# Side-chain changes in an antibody Fv modelled against a winged helix-turn-helix protein

The target was a winged helix-turn-helix domain-containing protein from Bacillota, possibly a single domain of it.

Target sequence: MKFAIRDEMIHLPLKQFELVFELAKHPEQIFSREQLIEKIWGMDYDGFDRTVDVHIKRIRENLGHLPGFKVVTVRGLGYKVEVE

Starting Fv: VH: EVQLQQSGPELVKPGASVKISCKASGYTFTKYAMNWVKQSPEKSLEWIGEMIPLVGKVTYNQNFKAKATLTVDQSSSTAYMQLKSLTSEDSAVYYCARLELYSTEDDDYGMDVWGTGTTVTVSS VL: DIQMTQSPASLSASVGATVTITCRTSENIDNELAWYQQRQGKSPQLLVYAASKLADGVPSRFSGSGSGTQYSLKINSLQSEDVARYYCQHTFSRPITFGGGTQLEIK

Here is the predicted structure of the unmutated complex.
């Protein structure tokens, strides 16, 4: 999946793209792991407990250090993106 | 300078309650979770629970759900722990300790600042 | 709950020695492990986080290592001020749990 952030071309696997896109719809909004599982993997998902965490780790590895765009862990609450 | 200042020592009778305060200074209170830890006379450490002041969320260790209540006053940057129905087994030093809430890396930061400790002694 | 087995329970070594404290976990904690030093009568202080990263102001003679279920704290060139109790801790899941502690003394 190819797309642009801050004029940088980025390639992510589909699930990682869907996750970043969902977070980016509402910058600064904290999405719980449960909310993200339901939206990206569906309401019947019964898989690995840390699925979101693994995908966030891979997203951070693939995005690197983009100026003005950060995927933020909010410990105990979930994830958000910050955009400057 | 970042500080967590705890209330002073408590000497109490069995069955009583105490409320321990932990006043934060030198940092943005809502950027951290506040944790509470019990240190027994035998020096073992037990995590009691975590308060996230940003949203008021509390997570308890199952072993302390009936014993402890965690609250916060955001306007004074102060966290509180109330312990109820005290017995001699509750005699311990109690610490507050902060844990960073936000991270842009995969790393976990640990509890980087601890309070001064509050000794609770329950008379037999 | 994740069990944290710390060894040894006590340790005595000479000034200048290298000592190692180990922490074994009951399941993989993905390097979400911290080490604390507690001097007599004082609060714990963070030494190491994320298994291997030194906290600010910690002397470089301290180092953390390990992965999965096996972690170590190493103190090179032991000094008299290193007399303390040491704890490992995970933050991988809730409840957070601590190792039983290691008391370090100078011979």
């Amino acid at each position: 999946m190819k797309f642009a952030i801050r004029d940088e071309m980025i390639h992510l696997p589909l699930k990682q793209f869907e996750l970043v896109f969902e977070l980016a719809k509402h910058p600064e909004q904290i999405f719980s792991r449960e909310q993200l599982i339901e939206k990206i993997w569906g309401m019947d998902y019964d898989g690995f407990d840390r699925t979101v965490d693994v995908h966030i780790k891979r997203i951070r590895e693939n995005l690197g250090h983009l100026p003005g765009f950060k995927v933020v862990t909010v410990r105990g609450l979930g994830y958000k993106v910050e955009v400057e | 300078e970042v500080q967590l200042q705890q209330s002073g020592p408590e000497l109490v009778k069995p069955g009583a309650s105490v409320k321990i305060s932990c006043k934060a200074s030198g940092y943005t209170f809502t950027k951290y979770a506040m944790n509470w830890v019990k240190q027994s006379p035998e020096k073992s450490l037990e995590w009691i629970g975590e308060m996230i002041p940003l949203v008021g969320k509390v997570t308890y260790n199952q072993n302390f759900k009936a014993k402890a209540t965690l609250t916060v006053d955001q306007s004074s940057s102060t966290a509180y722990m109330q312990l109820k129905s005290l017995t001699s087994e509750d005699s311990a030093v109690y610490y507050c300790a902060r844990l960073e809430l936000y991270s842009t890396e995969d790393d976990d930061y640990g509890m980087d600042v601890w309070g001064t400790g509050t000794t609770v002694t329950v008379s037999s | 709950d994740i069990q944290m087995t710390q060894s040894p329970a006590s340790l005595s070594a000479s000034v200048g020695a290298t000592v190692t404290i180990t922490c074994r976990t009951s399941e993989n904690i993905d390097n979400e492990l911290a080490w604390y030093q507690q001097r007599q009568g004082k609060s714990p202080q963070l030494l190491v986080y994320a298994a291997s990263k030194l906290a600010d102001g910690v002397p470089s003679r301290f180092s953390g290592s390990g992965s999965g279920t096996q972690y170590s704290l190493k103190i090179n060139s032991l000094q008299s001020e290193d007399v303390a109790r040491y704890y490992c801790q995970h933050t991988f899941s809730r409840p957070i749990t601590f190792g039983g502690g290691t008391q370090l003394e100078i011979k």

All structures and binding outcomes reported here came from computation, not from experiment.

## CDR-H3 and CDR-L3 at Arg60 and Arg50

The first variant was H:Glu105Asp (H: and L: mark the heavy and light chains, each numbered sequentially, and target residues have no prefix). The glutamate's backbone had hydrogen-bonded to Arg60. The modelled interface was better than that of the starting Fv, and this variant became the working design. Aspartate kept the bond, while H:Asp106 no longer lay near the like-charged Glu61 and L:Glu32 lost its salt bridge to Arg50. Relief of that repulsion may have explained the gain.

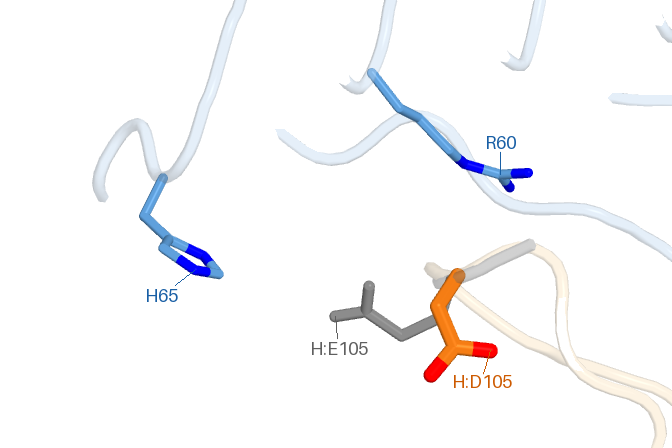
H:Glu105Asp near Arg60 and His65, with the old side chain gray, the new one orange and target residues blue. Only one of the repeated predictions is pictured each time, with dashes for its possible hydrogen bonds; only those that persist from model to model count as bonds in the text.

In L:Thr91Ser + L:Phe92Tyr, the threonine had made no steady target contact, while the phenylalanine had packed against Arg50 and hydrogen-bonded to it through the backbone. Predicted binding came out stronger, and both changes were carried forward. Serine also made no steady contact, and tyrosine kept both interactions. The L:Glu32 salt bridge returned, and H:Leu99 gained packing against Arg75. These indirect effects probably helped, but neither change could be credited alone.

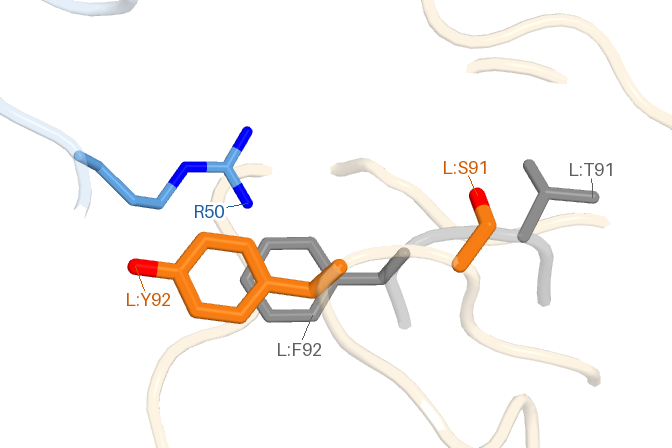
L:Thr91Ser + L:Phe92Tyr beside Arg50.

## The surface from Val72 to Lys80

H:Tyr102Pro replaced a CDR-H3 ring that had rested on Val72, Val74 and Lys80 in the target's strands. The computed effect on binding was strongly unfavorable, and no reliable pose emerged. Proline probably both removed the broad packing surface and constrained the loop's backbone.

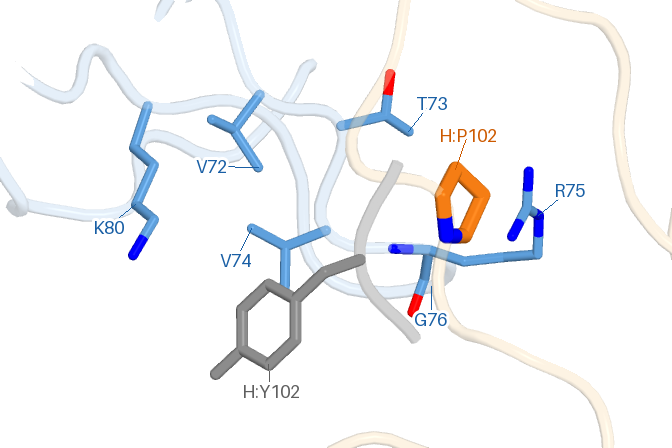
H:Tyr102Pro laid onto the earlier design's pose, with Val72 to Gly76 and Lys80.

In H:Leu101Gly + L:Tyr92Ile, the leucine had packed on Val74 and Arg75 and shared a backbone hydrogen bond with Arg75, and the tyrosine had engaged Arg50. Predicted affinity was far lower than for the working design, and the Fv could not be placed with confidence. Lost packing at either site, or glycine's flexibility, might have been responsible.

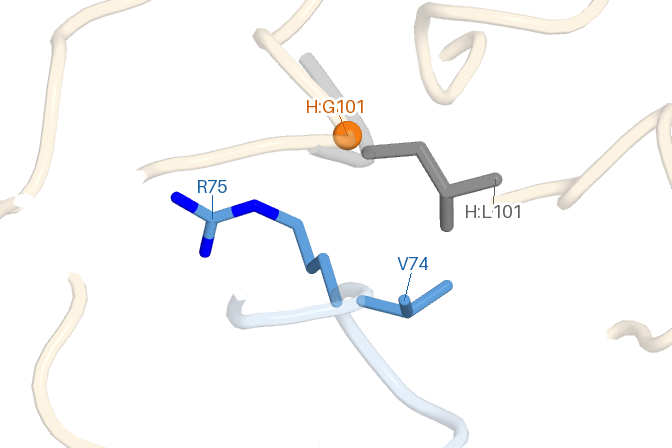
H:Leu101Gly beside Val74 and Arg75.

H:Ile52Tyr altered a CDR-H2 residue that had lain against Gly76 and Leu77. The predicted result was a large impairment. Tyrosine touched the same residues, so the contacts did not explain the loss, although its ring may have been too bulky for this loop.

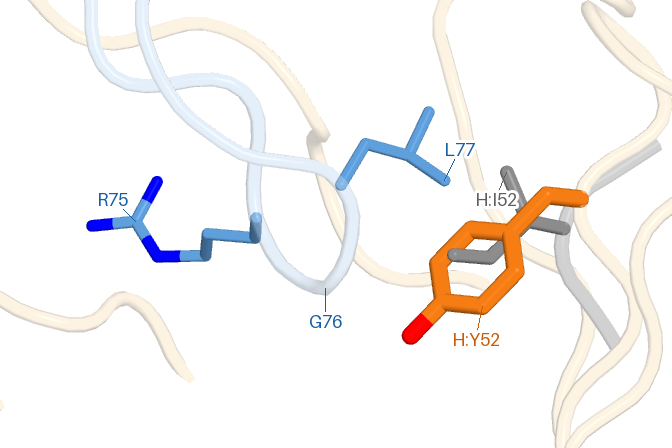
H:Ile52Tyr with Arg75, Gly76 and Leu77.

H:Leu101Tyr changed only the leucine at Val74 and Arg75. The modelled interface was far worse than that of the working design, with no dependable pose. A large ring perhaps could not fit where the backbones had to approach closely enough to pair.

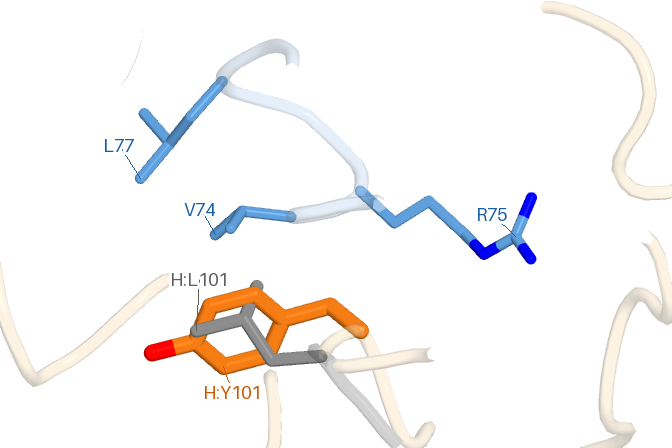
H:Leu101Tyr with Val74, Arg75 and Leu77.

## Around the target's arginines

L:Tyr92Gln replaced the CDR-L3 residue that had packed on and hydrogen-bonded to Arg50. Predicted binding came out weaker. Glutamine only grazed Arg50, and both the L:Glu32 salt bridge and the packing of H:Leu99 on Arg75 disappeared. An aromatic face, which can lie flat against arginine, may have steadied this side of the interface.

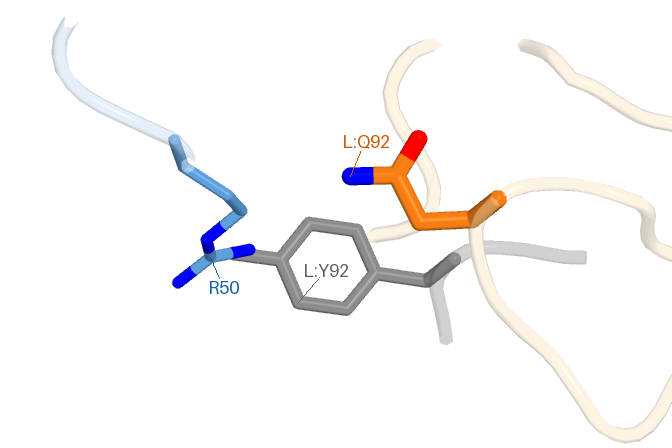
L:Tyr92Gln beside Arg50.

H:Asp108Lys reversed the charge of a CDR-H3 residue that had formed a salt bridge with Arg75. The computed effect on binding was essentially neutral, and the change was not kept. Lysine scarcely reached Arg75. The bridge apparently contributed little, as is common for ion pairs exposed to water.

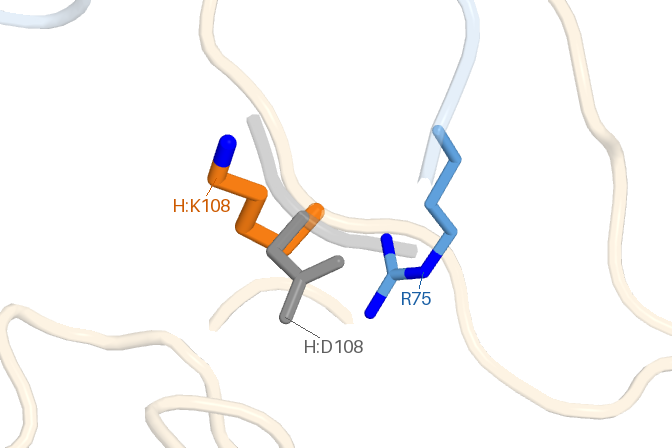
H:Asp108Lys beside Arg75.

In H:Asp105Tyr + H:Asp106Glu, the first aspartate had made a backbone hydrogen bond to Arg60, and the second had packed on Lys57 and formed a salt bridge with Arg60. Predicted affinity was much lower. Tyrosine only brushed Arg60, and glutamate had no steady contact despite keeping the charge. The loop had probably lost its hold on this helix, though the two changes could not be separated.

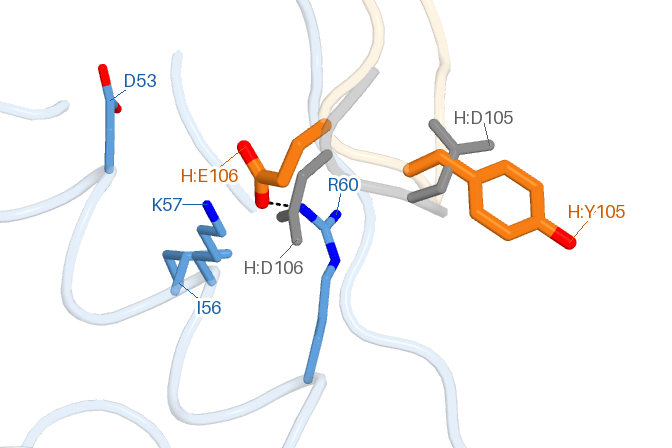
H:Asp105Tyr + H:Asp106Glu with Asp53, Ile56, Lys57 and Arg60.

H:Leu99Val shortened a CDR-H3 side chain that had packed against Arg75. The prediction was an improvement, and the variant became the working design. Valine kept that packing, and H:Glu50 in CDR-H2 now packed on Arg75 and formed a salt bridge with it. The smaller residue probably left room for the two charges to meet.

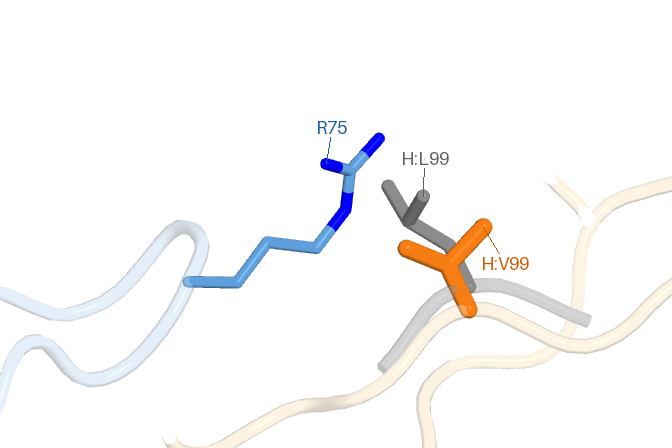
H:Leu99Val beside Arg75.

In H:Ser103Ile + H:Thr104Trp, the serine had paired backbone to backbone with Thr73, while the threonine had packed on Lys70 and made a backbone hydrogen bond to Arg60. The modelled interface was far worse. Both bonds survived and isoleucine added a backbone bond to Arg60, but the Lys70 packing and the L:Tyr92 bond to Arg50 were lost. Added bulk at one or both positions may have shifted the Fv.

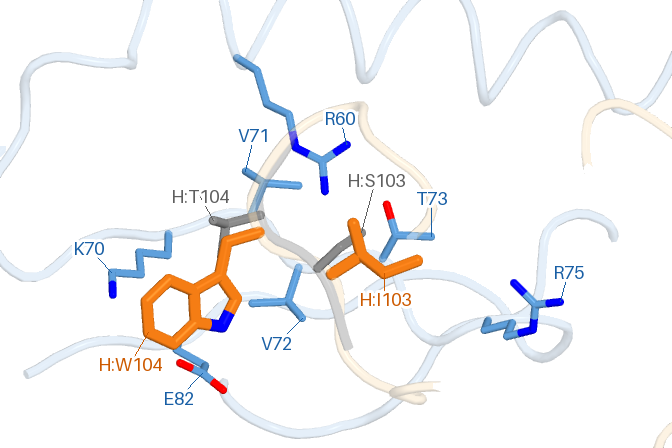
H:Ser103Ile + H:Thr104Trp with Arg60, Lys70 to Thr73, Arg75 and Glu82.

## The strands and the Arg75 loop

H:Tyr102Ile put an aliphatic side chain in place of the ring spanning Val72, Val74 and Lys80. Predicted binding came out weaker than for the working design. Isoleucine reached only Val74, suggesting that the site needed breadth as well as hydrophobicity.

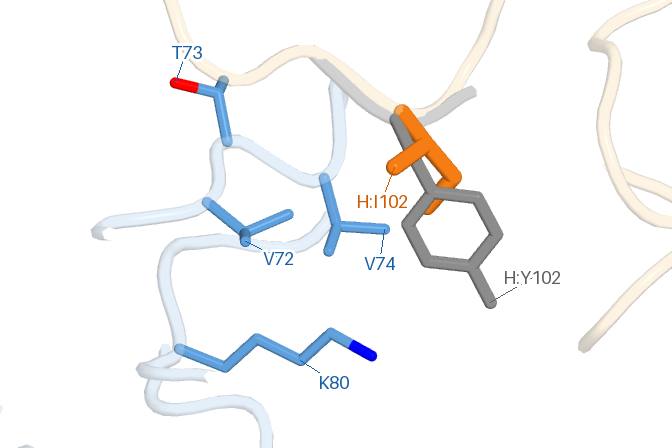
H:Tyr102Ile with Val72, Thr73, Val74 and Lys80.

H:Ile52Leu + H:Asp108Asn changed the isoleucine on Gly76 and Leu77 and the aspartate paired with Arg75. The computed effect on binding was about nil, and neither change was retained. Leucine kept both contacts, whereas asparagine hardly met Arg75. Unless the effects had cancelled, a similarly sized aliphatic residue sufficed at H:52 and the salt bridge was again dispensable.

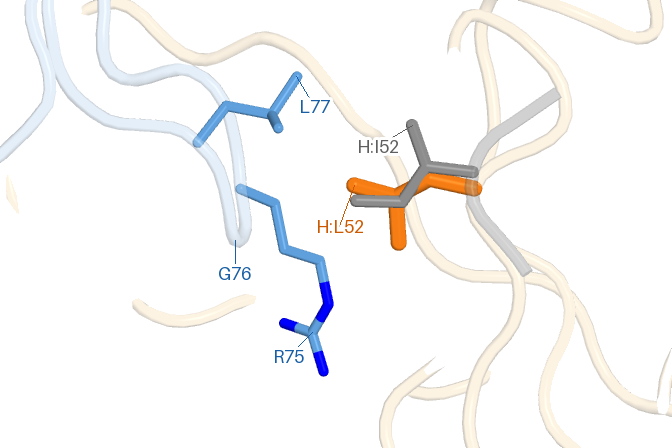
H:Ile52Leu with Arg75, Gly76 and Leu77.

H:Leu101Glu + H:Ser103Tyr altered the two residues that had paired with the backbone of Arg75 and Thr73, the leucine also packing on Val74 and Arg75. Predicted affinity was far lower, and no credible pose was found. A charge against Val74, a ring in place of serine, or both may have disrupted the pairing.

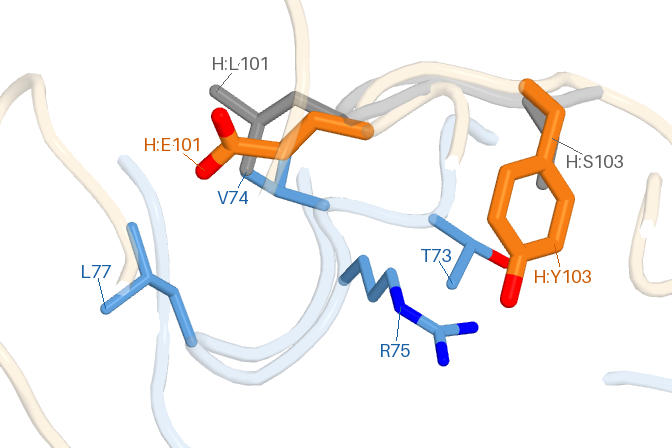
H:Leu101Glu + H:Ser103Tyr with Thr73, Val74, Arg75 and Leu77.

In H:Glu50Tyr + H:Glu100Asp, the first glutamate had packed on Arg75 and formed a salt bridge with it, while the second had only grazed it. A large impairment was predicted. Tyrosine made slight contact with Gly76, and aspartate remained marginal. H:Val99 lost its packing on Arg75, and the like-charged L:Arg94 was no longer near that arginine. Disruption of the Arg75 site was the likely cause, though neither change was tested alone.

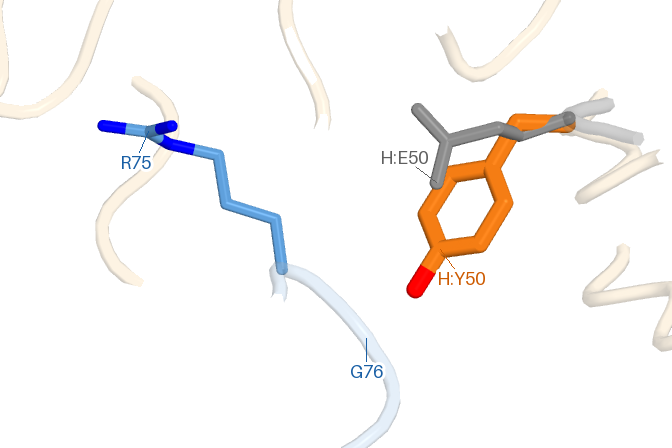
H:Glu50Tyr with Arg75 and Gly76.

H:Tyr109Ile replaced a CDR-H3 residue that had been in only slight contact with Arg75. The modelled interface was worse than that of the working design. Isoleucine made no steady contact, a difference too small to explain the result; the ring may have supported the loop's shape.

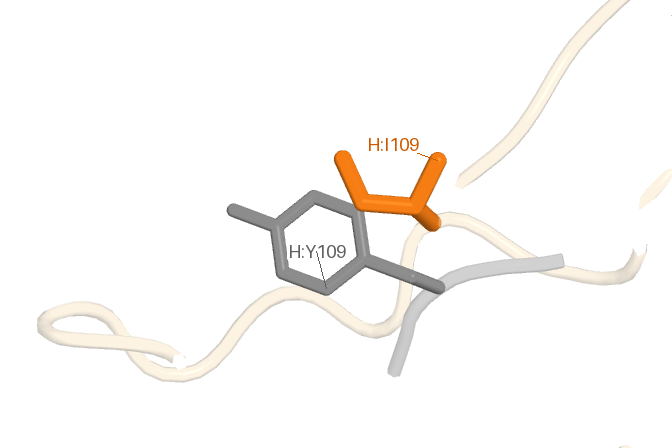
H:Tyr109Ile, with no target residue close enough to be drawn.

L:Arg94Asn removed a positive charge in CDR-L3 that had sat close to Arg75. Predicted binding came out about equal, and the arginine was kept. Asparagine made no steady target contact, so any repulsion had apparently cost little.

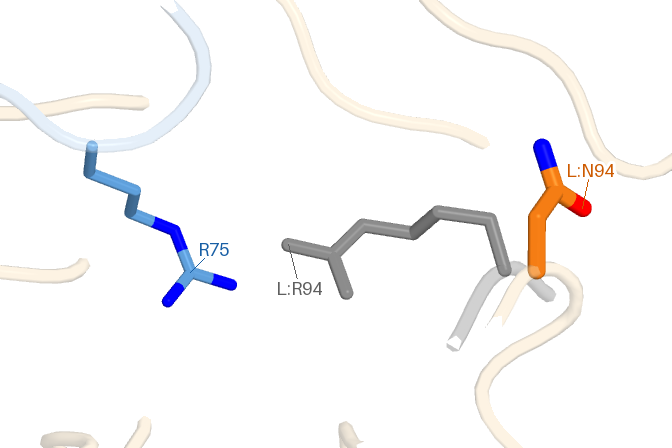
L:Arg94Asn near Arg75.

H:Tyr102Phe removed the hydroxyl from the ring on Val72, Val74 and Lys80. The computed effect on binding was negligible, and tyrosine was retained. Phenylalanine preserved the same packing, suggesting that the ring mattered and the hydroxyl did not.

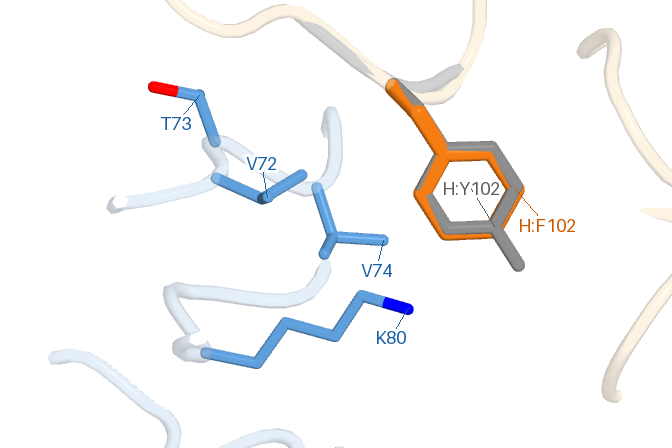
H:Tyr102Phe with Val72, Thr73, Val74 and Lys80.

## The resulting design and the target's preferences

The best design carried H:Leu99Val + H:Glu105Asp + L:Thr91Ser + L:Phe92Tyr. It was predicted to bind far better than the starting Fv, with moderate confidence in the modelled interface.

Final Fv: VH: EVQLQQSGPELVKPGASVKISCKASGYTFTKYAMNWVKQSPEKSLEWIGEMIPLVGKVTYNQNFKAKATLTVDQSSSTAYMQLKSLTSEDSAVYYCARVELYSTDDDDYGMDVWGTGTTVTVSS VL: DIQMTQSPASLSASVGATVTITCRTSENIDNELAWYQQRQGKSPQLLVYAASKLADGVPSRFSGSGSGTQYSLKINSLQSEDVARYYCQHSYSRPITFGGGTQLEIK

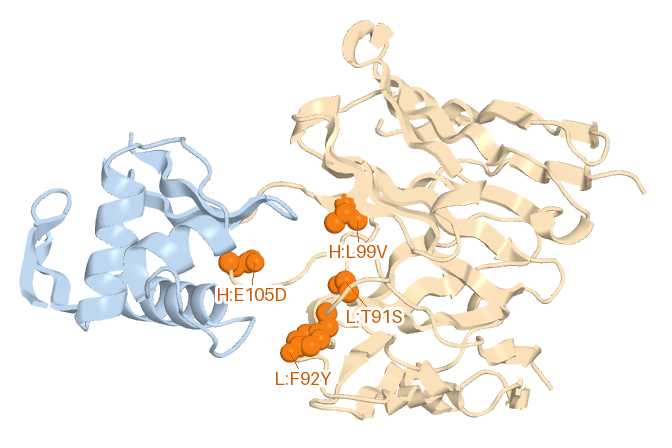
The final complex, with the target pale blue, the binder pale orange and side chains that differ from the start as orange spheres.

The predictions favored a CDR-H3 that paired with the backbone of Thr73 and Arg75, with leucine at H:101 and a tyrosine or phenylalanine ring at H:102 across Val72, Val74 and Lys80. Small polar residues at H:103 and H:104, followed by aspartates at H:105 and H:106, suited the approach to Lys70, Arg60 and Lys57, although this rested mostly on paired changes.

Arg75 was best accommodated by valine at H:99 alongside H:Glu50. Gly76 and Leu77 favored isoleucine or leucine at H:52, and Arg50 favored an aromatic residue at L:92 with L:Glu32 nearby. Tyrosine was also preferred to isoleucine at H:109, despite its slight contact. The charges at H:108 and L:94 mattered little.

The models argued against tyrosine at H:52 or H:101, proline or isoleucine at H:102, and glutamine at L:92. Every variant that replaced H:Leu101 or H:Glu50, or added bulk from H:103 to H:106, was predicted to bind far more weakly.